User: The target is 7,8-dihydroneopterin aldolase.

Target sequence: MDGDVHDRIILEGMVFHGRHGVLPAERELGQPFIVDVELRLDLRPAGLSDDLAQTVDYGEVHRLAKQVVEGEPAGLTETVAERIASATLEEHPLVEVVRVKVKKPNVRLDDTVLDGSAVEILRRRP

Starting antibody Fv: VH: EVKLVESGPELKKPGETVKISCKASGFSLTDFKMNWVKQAPGKGLKWMGWIYALLNKTTYADDFKGRFAFSLETSASTAYLQINNLKNEDTATYFCARRAYNDAGMAYWGQGTTLTVSS VL: DIVMTQAPATLSVTPGDRVSLSCRASQSIKRFLYWYQQKSHESPRLLLKYTSRSTSGIPSRFSGSGSGSDFTLTINSVEPEDVGMYYCQNHFSKKYTFGGGTKLEIK

Predicted starting complex, target first:
Amino acid sequence: MDGDVHDRIILEGMVFHGRHGVLPAERELGQPFIVDVELRLDLRPAGLSDDLAQTVDYGEVHRLAKQVVEGEPAGLTETVAERIASATLEEHPLVEVVRVKVKKPNVRLDDTVLDGSAVEILRRRP
Amino acid sequence: EVKLVESGPELKKPGETVKISCKASGFSLTDFKMNWVKQAPGKGLKWMGWIYALLNKTTYADDFKGRFAFSLETSASTAYLQINNLKNEDTATYFCARRAYNDAGMAYWGQGTTLTVSS
Amino acid sequence: DIVMTQAPATLSVTPGDRVSLSCRASQSIKRFLYWYQQKSHESPRLLLKYTSRSTSGIPSRFSGSGSGSDFTLTINSVEPEDVGMYYCQNHFSKKYTFGGGTKLEIK
């Protein structure tokens, strides 16, 4: 309980253009995807030392998310989220827990226009 | 099940080029770093670097910048290590290795490819 | 780069002995230390991950400890099949350096 990390670095509302989806139009034309990434790690060492080596460069996390969303298409939004989470944990050993949300803001179900649909996952280092 | 199967032994002369393959099954090469590790006869393990298609990144250890190149053929589920301008000190066993999911430990190893470089 | 130093280079033991293999990092790697066993003419085998966590199929006589820059692999009761090389590896940095190895042999 008291060993859980509650400090977070938060990247919200990153908009990328990707070709994920099972529909031909999604694959050909692409669409915007909105990505949130939350990194949980102990931020006290960096805060006390002012040392970049003690934290995670969120510019690197942004580039990683960008590469995944703009790169090889996946059929499922769940796969996109999983790729971002897995790569984040792999590239950033200081991160104990990562939360990833991937939103399609332009979604229509039959004659209903939504403010979007989203997948949100939480992954932790074992 | 995850498996890595490397190409067979190579006998080469100095100055030649070799391309070692590592065929993967049970996972997508796109989703995991593929590591390469050198072991000269009677010596320890030396990490050479990795290639990571998902992020379009390749990293080489300092001693392996220049003559060494990693590549992937994703449609054939095969990773490659190419060594140009072979030297006698390139004589070694070369392993491909993949780490466990969401953990850095190298859990899966190829059987190794023995390269002998002699005149 | 983070330098990984293992000691001793060779360890000669009698079956049943409790032995400890040392691994030291040139800077803190927290607990991102991995142990491998390599038997003669075989590929390396992951023994312990994240300093002390066992992997499937690894005998319970293998345990790990340490954090920061000093780490230990302990074999509680050495068996003849444990002969081989033992390597530590850092995964804290993006360059996954190995230690030089410790050879375990039967006296």

Expert: All structures and outcomes discussed here are computed predictions, not measurements, and real binding may differ.

User: With each chain numbered sequentially, heavy Leu55 in CDR-H2 rests against target Leu64, Gln67, Ala87 and Glu91. Does Leu55→Tyr leave binding intact?

Expert: No, it is predicted to impair binding severely. The antibody can no longer be placed reliably on the target. Leucine fits among residues from two target helices, where a long, rigid tyrosine probably lacks room. The starting design stays.

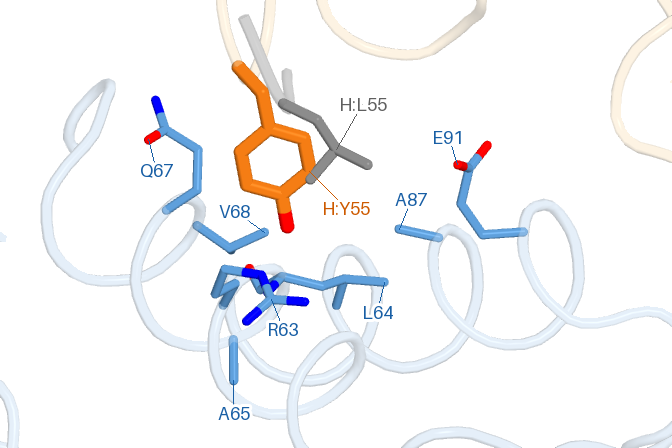
Heavy Leu55→Tyr is overlaid on the earlier pose near target Leu64, Gln67, Ala87 and Glu91, with the old side chain gray, the new one orange and target residues blue. The close-ups each come from a single predicted structure, whose polar contacts are dashed; the text goes by what most predictions agree on, which may be fewer bonds.

User: Heavy Tyr101 in CDR-H3 hydrogen-bonds to target Glu82, while light Arg31 in CDR-L1 has no lasting target contact. Does combining heavy Tyr101→Lys with light Arg31→Lys help or hurt?

Expert: It helps, according to the prediction. Heavy Lys101 forms a salt bridge with target Glu82, and light Lys31 still has no steady partner. The charge pairing may contribute, but neither replacement can be credited alone. Both carry forward in the best design so far.

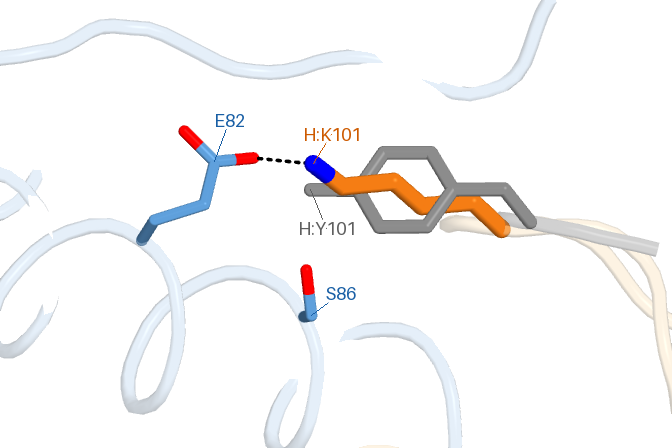
Heavy Tyr101→Lys is shown with target Glu82 and Ser86.

User: Heavy Tyr52 in CDR-H2 only grazes target Ala87, Glu90 and Glu91, and light Lys49 in the framework makes no steady contact. Would you expect heavy Tyr52→Phe with light Lys49→Arg to destabilise the complex?

Expert: Yes, the modelled complex is greatly destabilised, with no dependable binding arrangement. Losing the tyrosine hydroxyl may matter, or arginine may disturb the framework beneath the loops. This design cannot separate the two, and neither is kept.

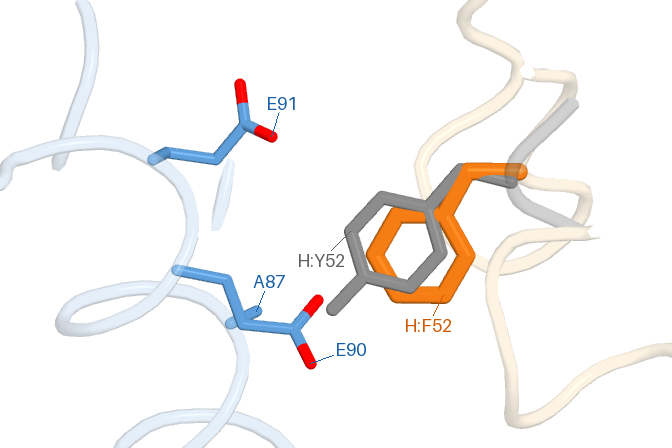
Heavy Tyr52→Phe appears beside target Ala87, Glu90 and Glu91.

User: Heavy Asp31 in CDR-H1 forms a salt bridge with target Arg83, and light Phe32 in CDR-L1 lies against target Pro93. How would you describe the impact of heavy Asp31→Trp plus light Phe32→Tyr?

Expert: Strongly negative, the prediction suggests. Heavy Trp31 touches target Val68, Glu72 and Arg83. Light Tyr32 contacts target Pro93 and Arg125, hydrogen-bonding to the former's backbone and to the latter, and light Lys94 reaches target Glu91.

However, the salt bridge is gone, heavy Leu54 loses target Arg83, and heavy Leu55 loses target Gln67 and Ala87. These losses plausibly outweigh the gains, though either replacement could be responsible. Both are dropped.

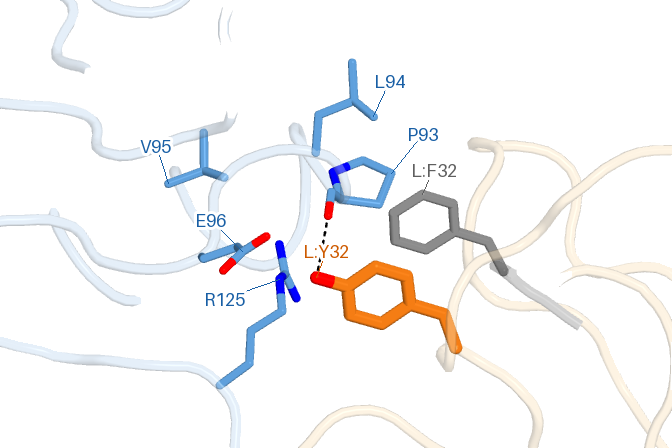
Light Phe32→Tyr is shown near target Pro93, Leu94 and Arg125.

User: Return to heavy Tyr52, which brushes target Ala87, Glu90 and Glu91. How would binding shift with Tyr52→Met alone?

Expert: It is expected to weaken sharply, and no trustworthy pose emerges. Such faint contacts do not explain so large a loss. Perhaps the tyrosine braces neighbouring binder residues in a way flexible methionine cannot. Tyrosine stays.

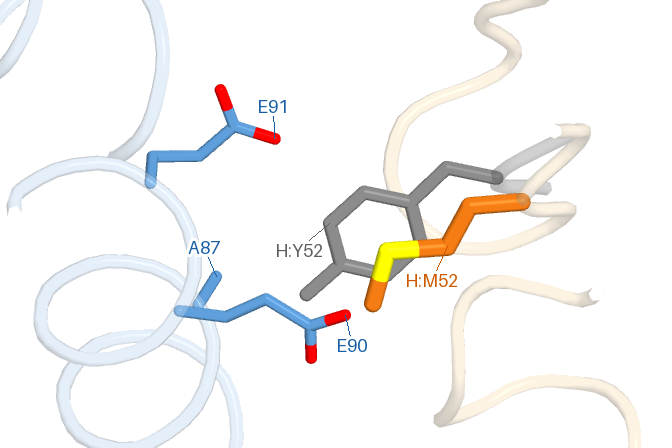
Heavy Tyr52→Met is drawn with target Ala87, Glu90 and Glu91.

User: Heavy Leu54 in CDR-H2 nestles against target Val68 and Arg83. Does Leu54→Ile leave binding intact?

Expert: No, predicted binding is badly impaired, and the antibody's placement becomes uncertain. Isoleucine is equally large and similarly hydrophobic, but it branches closer to the backbone. The site or the loop therefore seems sensitive to shape, and leucine is retained.

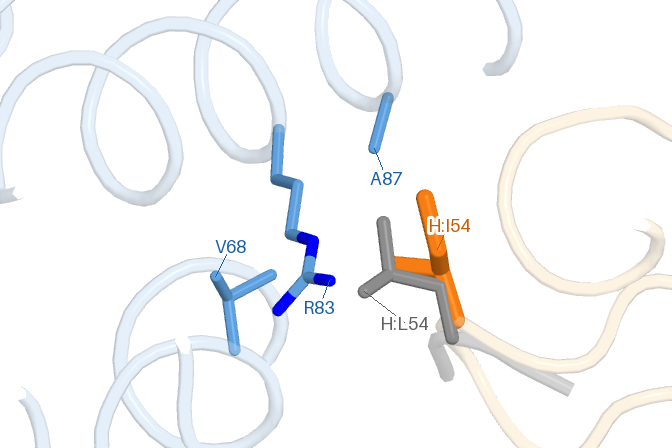
Heavy Leu54→Ile appears with target Val68, Arg83 and Ala87.

User: Heavy Lys101 pairs with target Glu82 in the best design so far. Does Lys101→Glu help or hurt?

Expert: Neither, as computed binding is about the same. Heavy Glu101 has no steady target contact, and heavy Asn102 loses its hydrogen bond to target Ser86. Since even a charge reversal is tolerated, the salt bridge probably adds little and may not explain the earlier gain. Lysine remains.

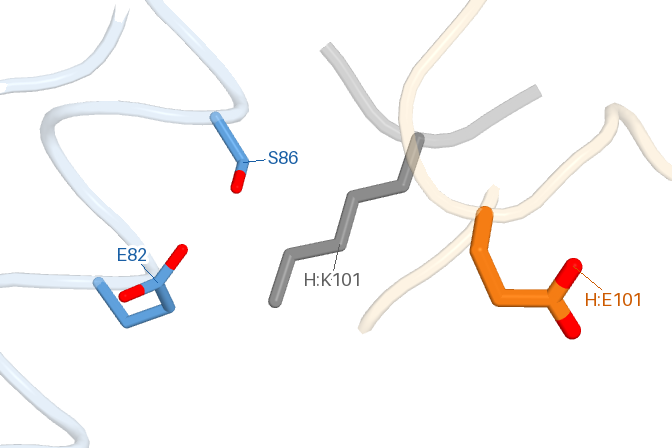
Heavy Lys101→Glu is shown beside target Glu82 and Ser86.

User: Heavy Lys33 in CDR-H1 lies along target Glu90 and forms a salt bridge with target Glu91. Would you expect Lys33→Ser to destabilise the complex?

Expert: Yes, the complex is predicted to be less stable. Heavy Ser33 hydrogen-bonds to target Glu90 and heavy Trp50 now meets target Glu91, while heavy Leu55 loses target Gln67. A short, neutral side chain apparently cannot replace lysine's reach and charge at this acidic patch, so lysine stays.

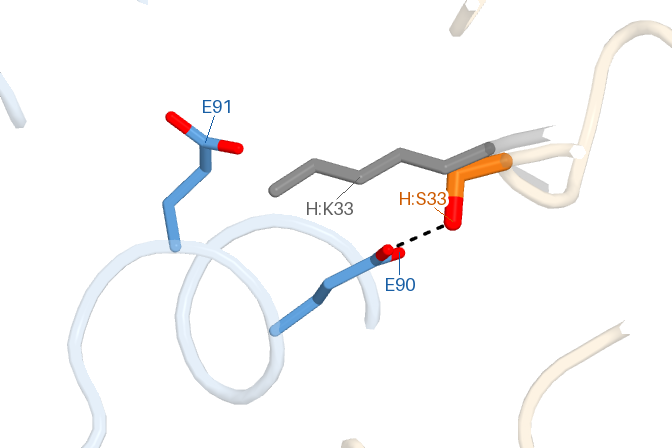
Heavy Lys33→Ser is drawn near target Glu90 and Glu91.

User: Light Arg53 in CDR-L2 hydrogen-bonds to the backbone of Pro126, the target's last residue. How would you describe the impact of Arg53→Val?

Expert: Very negative in the prediction. Valine finds no steady partner, the antibody shifts on the target, and the bond from heavy Asn102 to target Ser86 disappears. The long arginine may tether this edge of the interface, which a short, nonpolar side chain cannot do. Arginine is kept.

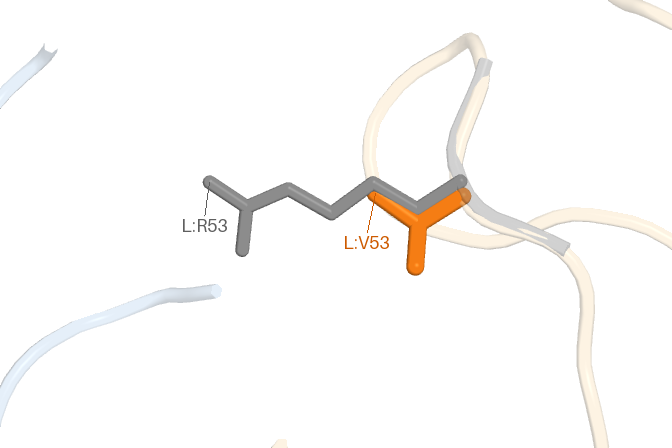
Light Arg53→Val is shown with the earlier binder laid onto the new pose and no target residue near enough to draw.

User: Heavy Leu55 still sits among target Leu64, Gln67, Ala87 and Glu91. How would binding shift if the binder took on Leu55→Gly?

Expert: Modelled binding weakens greatly, and no convincing complex forms. Glycine removes the packing side chain and may loosen the loop. Together with the tyrosine result, this suggests a space suited to a medium-sized hydrophobic residue. Leucine stays.

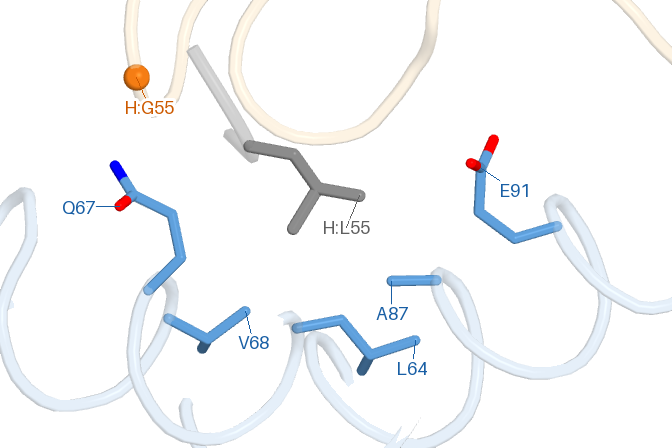
Heavy Leu55→Gly is overlaid on the earlier pose with target Leu64, Gln67, Val68, Ala87 and Glu91.

User: Back at heavy Lys33, which contacts target Glu90 and Glu91, does Lys33→Asn help or hurt?

Expert: It is predicted to hurt a great deal, leaving no reliable pose, and it is discarded. Like serine, asparagine lacks the length and positive charge that probably suit these glutamates. The contacts do not show why it fares worse than serine.

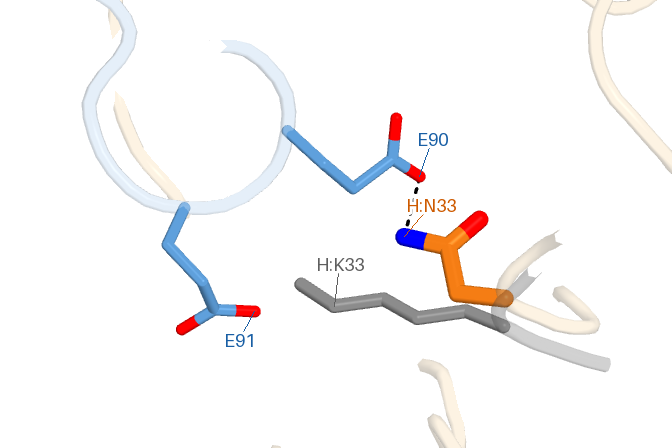
Heavy Lys33→Asn appears beside target Glu90 and Glu91.

User: Heavy Tyr52 has only glancing contact with target Ala87, Glu90 and Glu91. Does Tyr52→Asn leave binding intact?

Expert: No, a large loss is predicted, with no settled placement on the target. Neither a small polar residue nor hydrophobic methionine stands in for tyrosine, which supports a structural role for its ring, possibly with its hydroxyl. Tyrosine is retained.

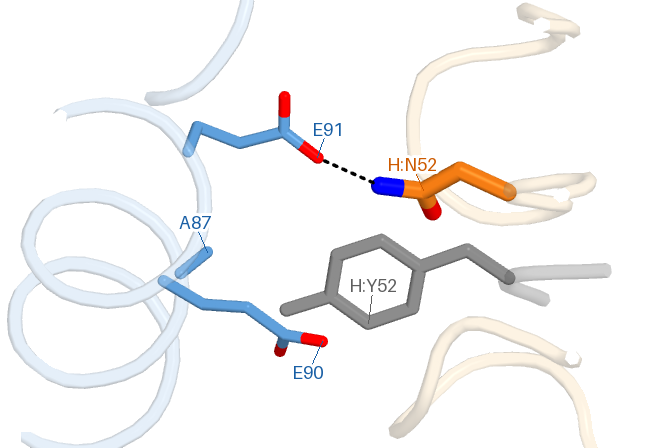
Heavy Tyr52→Asn is shown with target Ala87, Glu90 and Glu91.

User: Heavy Leu54 touches target Val68 and Arg83, whereas light Tyr50 in CDR-L2 has no consistent contact. Would you expect heavy Leu54→Ser with light Tyr50→Lys to destabilise the complex?

Expert: Yes, severe destabilisation is expected, and the binding geometry is unresolved. Serine would give up leucine's hydrophobic packing at a position already sensitive to isoleucine, but the light-chain replacement may also contribute. Neither carries forward.

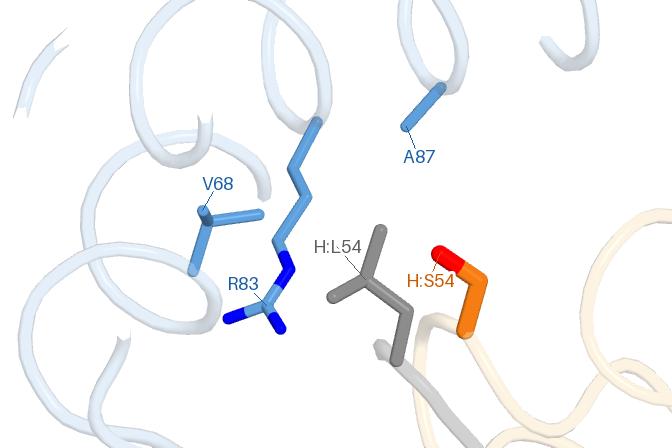
Heavy Leu54→Ser is drawn with target Val68, Arg83 and Ala87.

User: Heavy Thr30 in CDR-H1 hydrogen-bonds to Glu72 in a target loop. How would you describe the impact of Thr30→Asp?

Expert: Strongly negative for predicted binding. Heavy Asp30 holds no steady contact, and heavy Asn102 loses its bond to target Ser86. Aspartate brings a negative charge near target Glu72, so repulsion is a likely cause. The best design so far is unchanged.

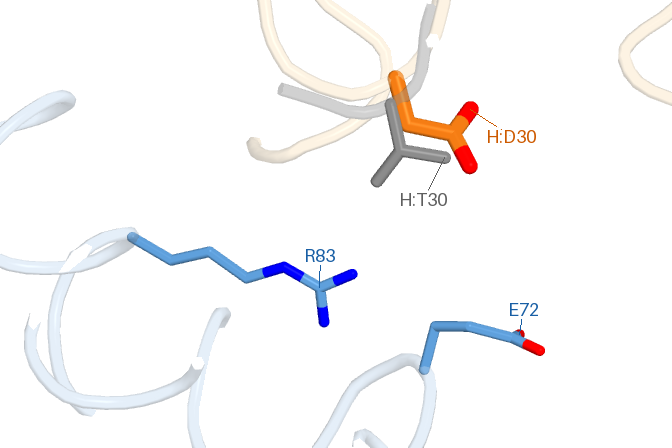
Heavy Thr30→Asp appears near target Glu72 and Arg83.

User: Light Phe92 in CDR-L3 leans on target Leu94. How would binding shift with Phe92→Leu?

Expert: It is predicted to strengthen. Light Leu92 only skims target Pro93 and Leu94, but heavy Tyr52 now sits against target Glu90 and Glu91. The smaller side chain may let the heavy chain settle closer to that helix. This becomes the best design so far.

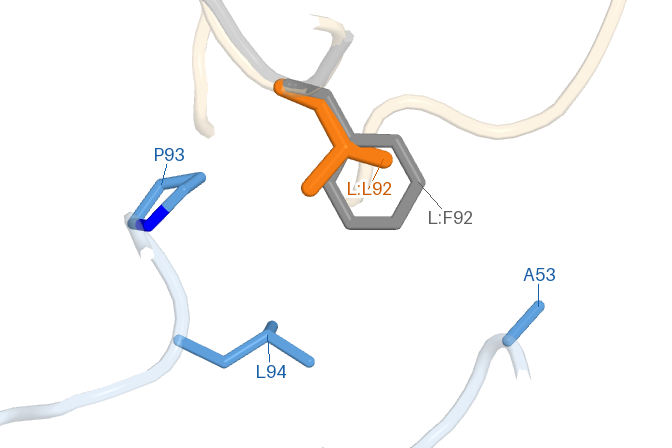
Light Phe92→Leu is shown with target Ala53, Pro93 and Leu94.

User: In that design, heavy Thr30 just brushes target Arg83. Does Thr30→Ile leave binding intact?

Expert: Yes, and it improves predicted binding. Heavy Ile30 rests against target Glu72, probably along the glutamate's nonpolar stem. That would add packing without the repulsion suspected for aspartate. The replacement is kept.

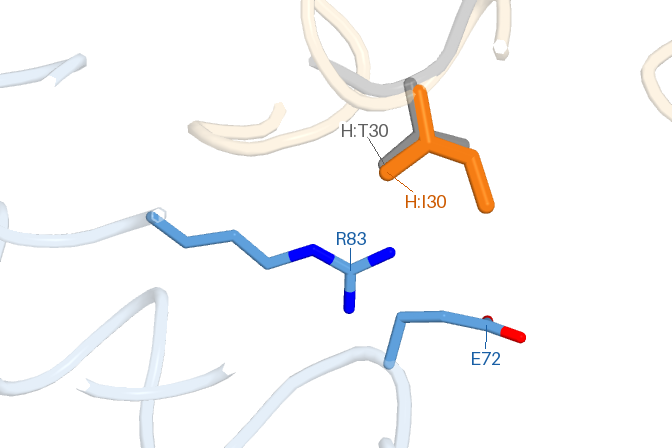
Heavy Thr30→Ile is drawn beside target Glu72 and Arg83.

User: Which design is best overall, and what does this target want from a binder?

Expert: The best design carries heavy Thr30→Ile and Tyr101→Lys with light Arg31→Lys and Phe92→Leu. It is predicted to bind far better than the starting design, and its interface is modelled with confidence.

Final sequence: VH: EVKLVESGPELKKPGETVKISCKASGFSLIDFKMNWVKQAPGKGLKWMGWIYALLNKTTYADDFKGRFAFSLETSASTAYLQINNLKNEDTATYFCARRAKNDAGMAYWGQGTTLTVSS VL: DIVMTQAPATLSVTPGDRVSLSCRASQSIKKFLYWYQQKSHESPRLLLKYTSRSTSGIPSRFSGSGSGSDFTLTINSVEPEDVGMYYCQNHLSKKYTFGGGTKLEIK

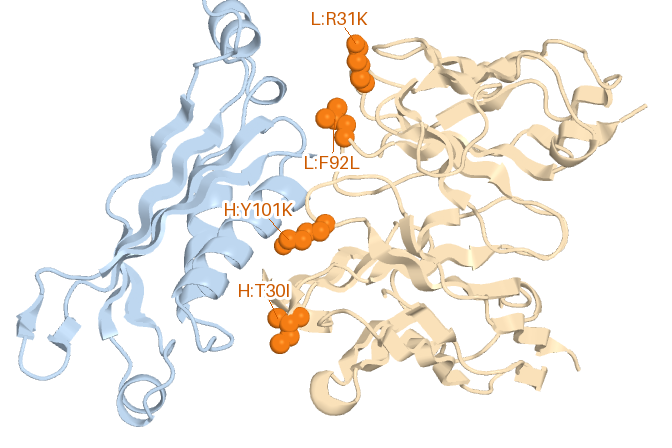
The whole final complex shows the target in pale blue and the binder in pale orange, with side chains that differ from the start as orange spheres.

The predictions favor a closely fitted CDR-H2 against the target helices, with leucines at heavy 54 and 55 and tyrosine at heavy 52. Around it, they favor complementary charges. Heavy Lys33, Lys57 and Arg99 and light Lys94 meet the acidic patch at target Glu90 and Glu91, although only heavy Lys33 is tested among them. Heavy Asp31 pairs with target Arg83.

Toward the edges, they favor a long hydrogen-bond donor at light 53, isoleucine at heavy 30, and leucine over phenylalanine at light 92. Heavy 101 tolerates either charge.

They argue against reshaping the two heavy-chain leucines, replacing heavy Tyr52, putting short neutral residues in place of heavy Lys33 or light Arg53, and setting an acid beside target Glu72. Extra contacts do not appear worthwhile when they cost the central packing and charge pairing.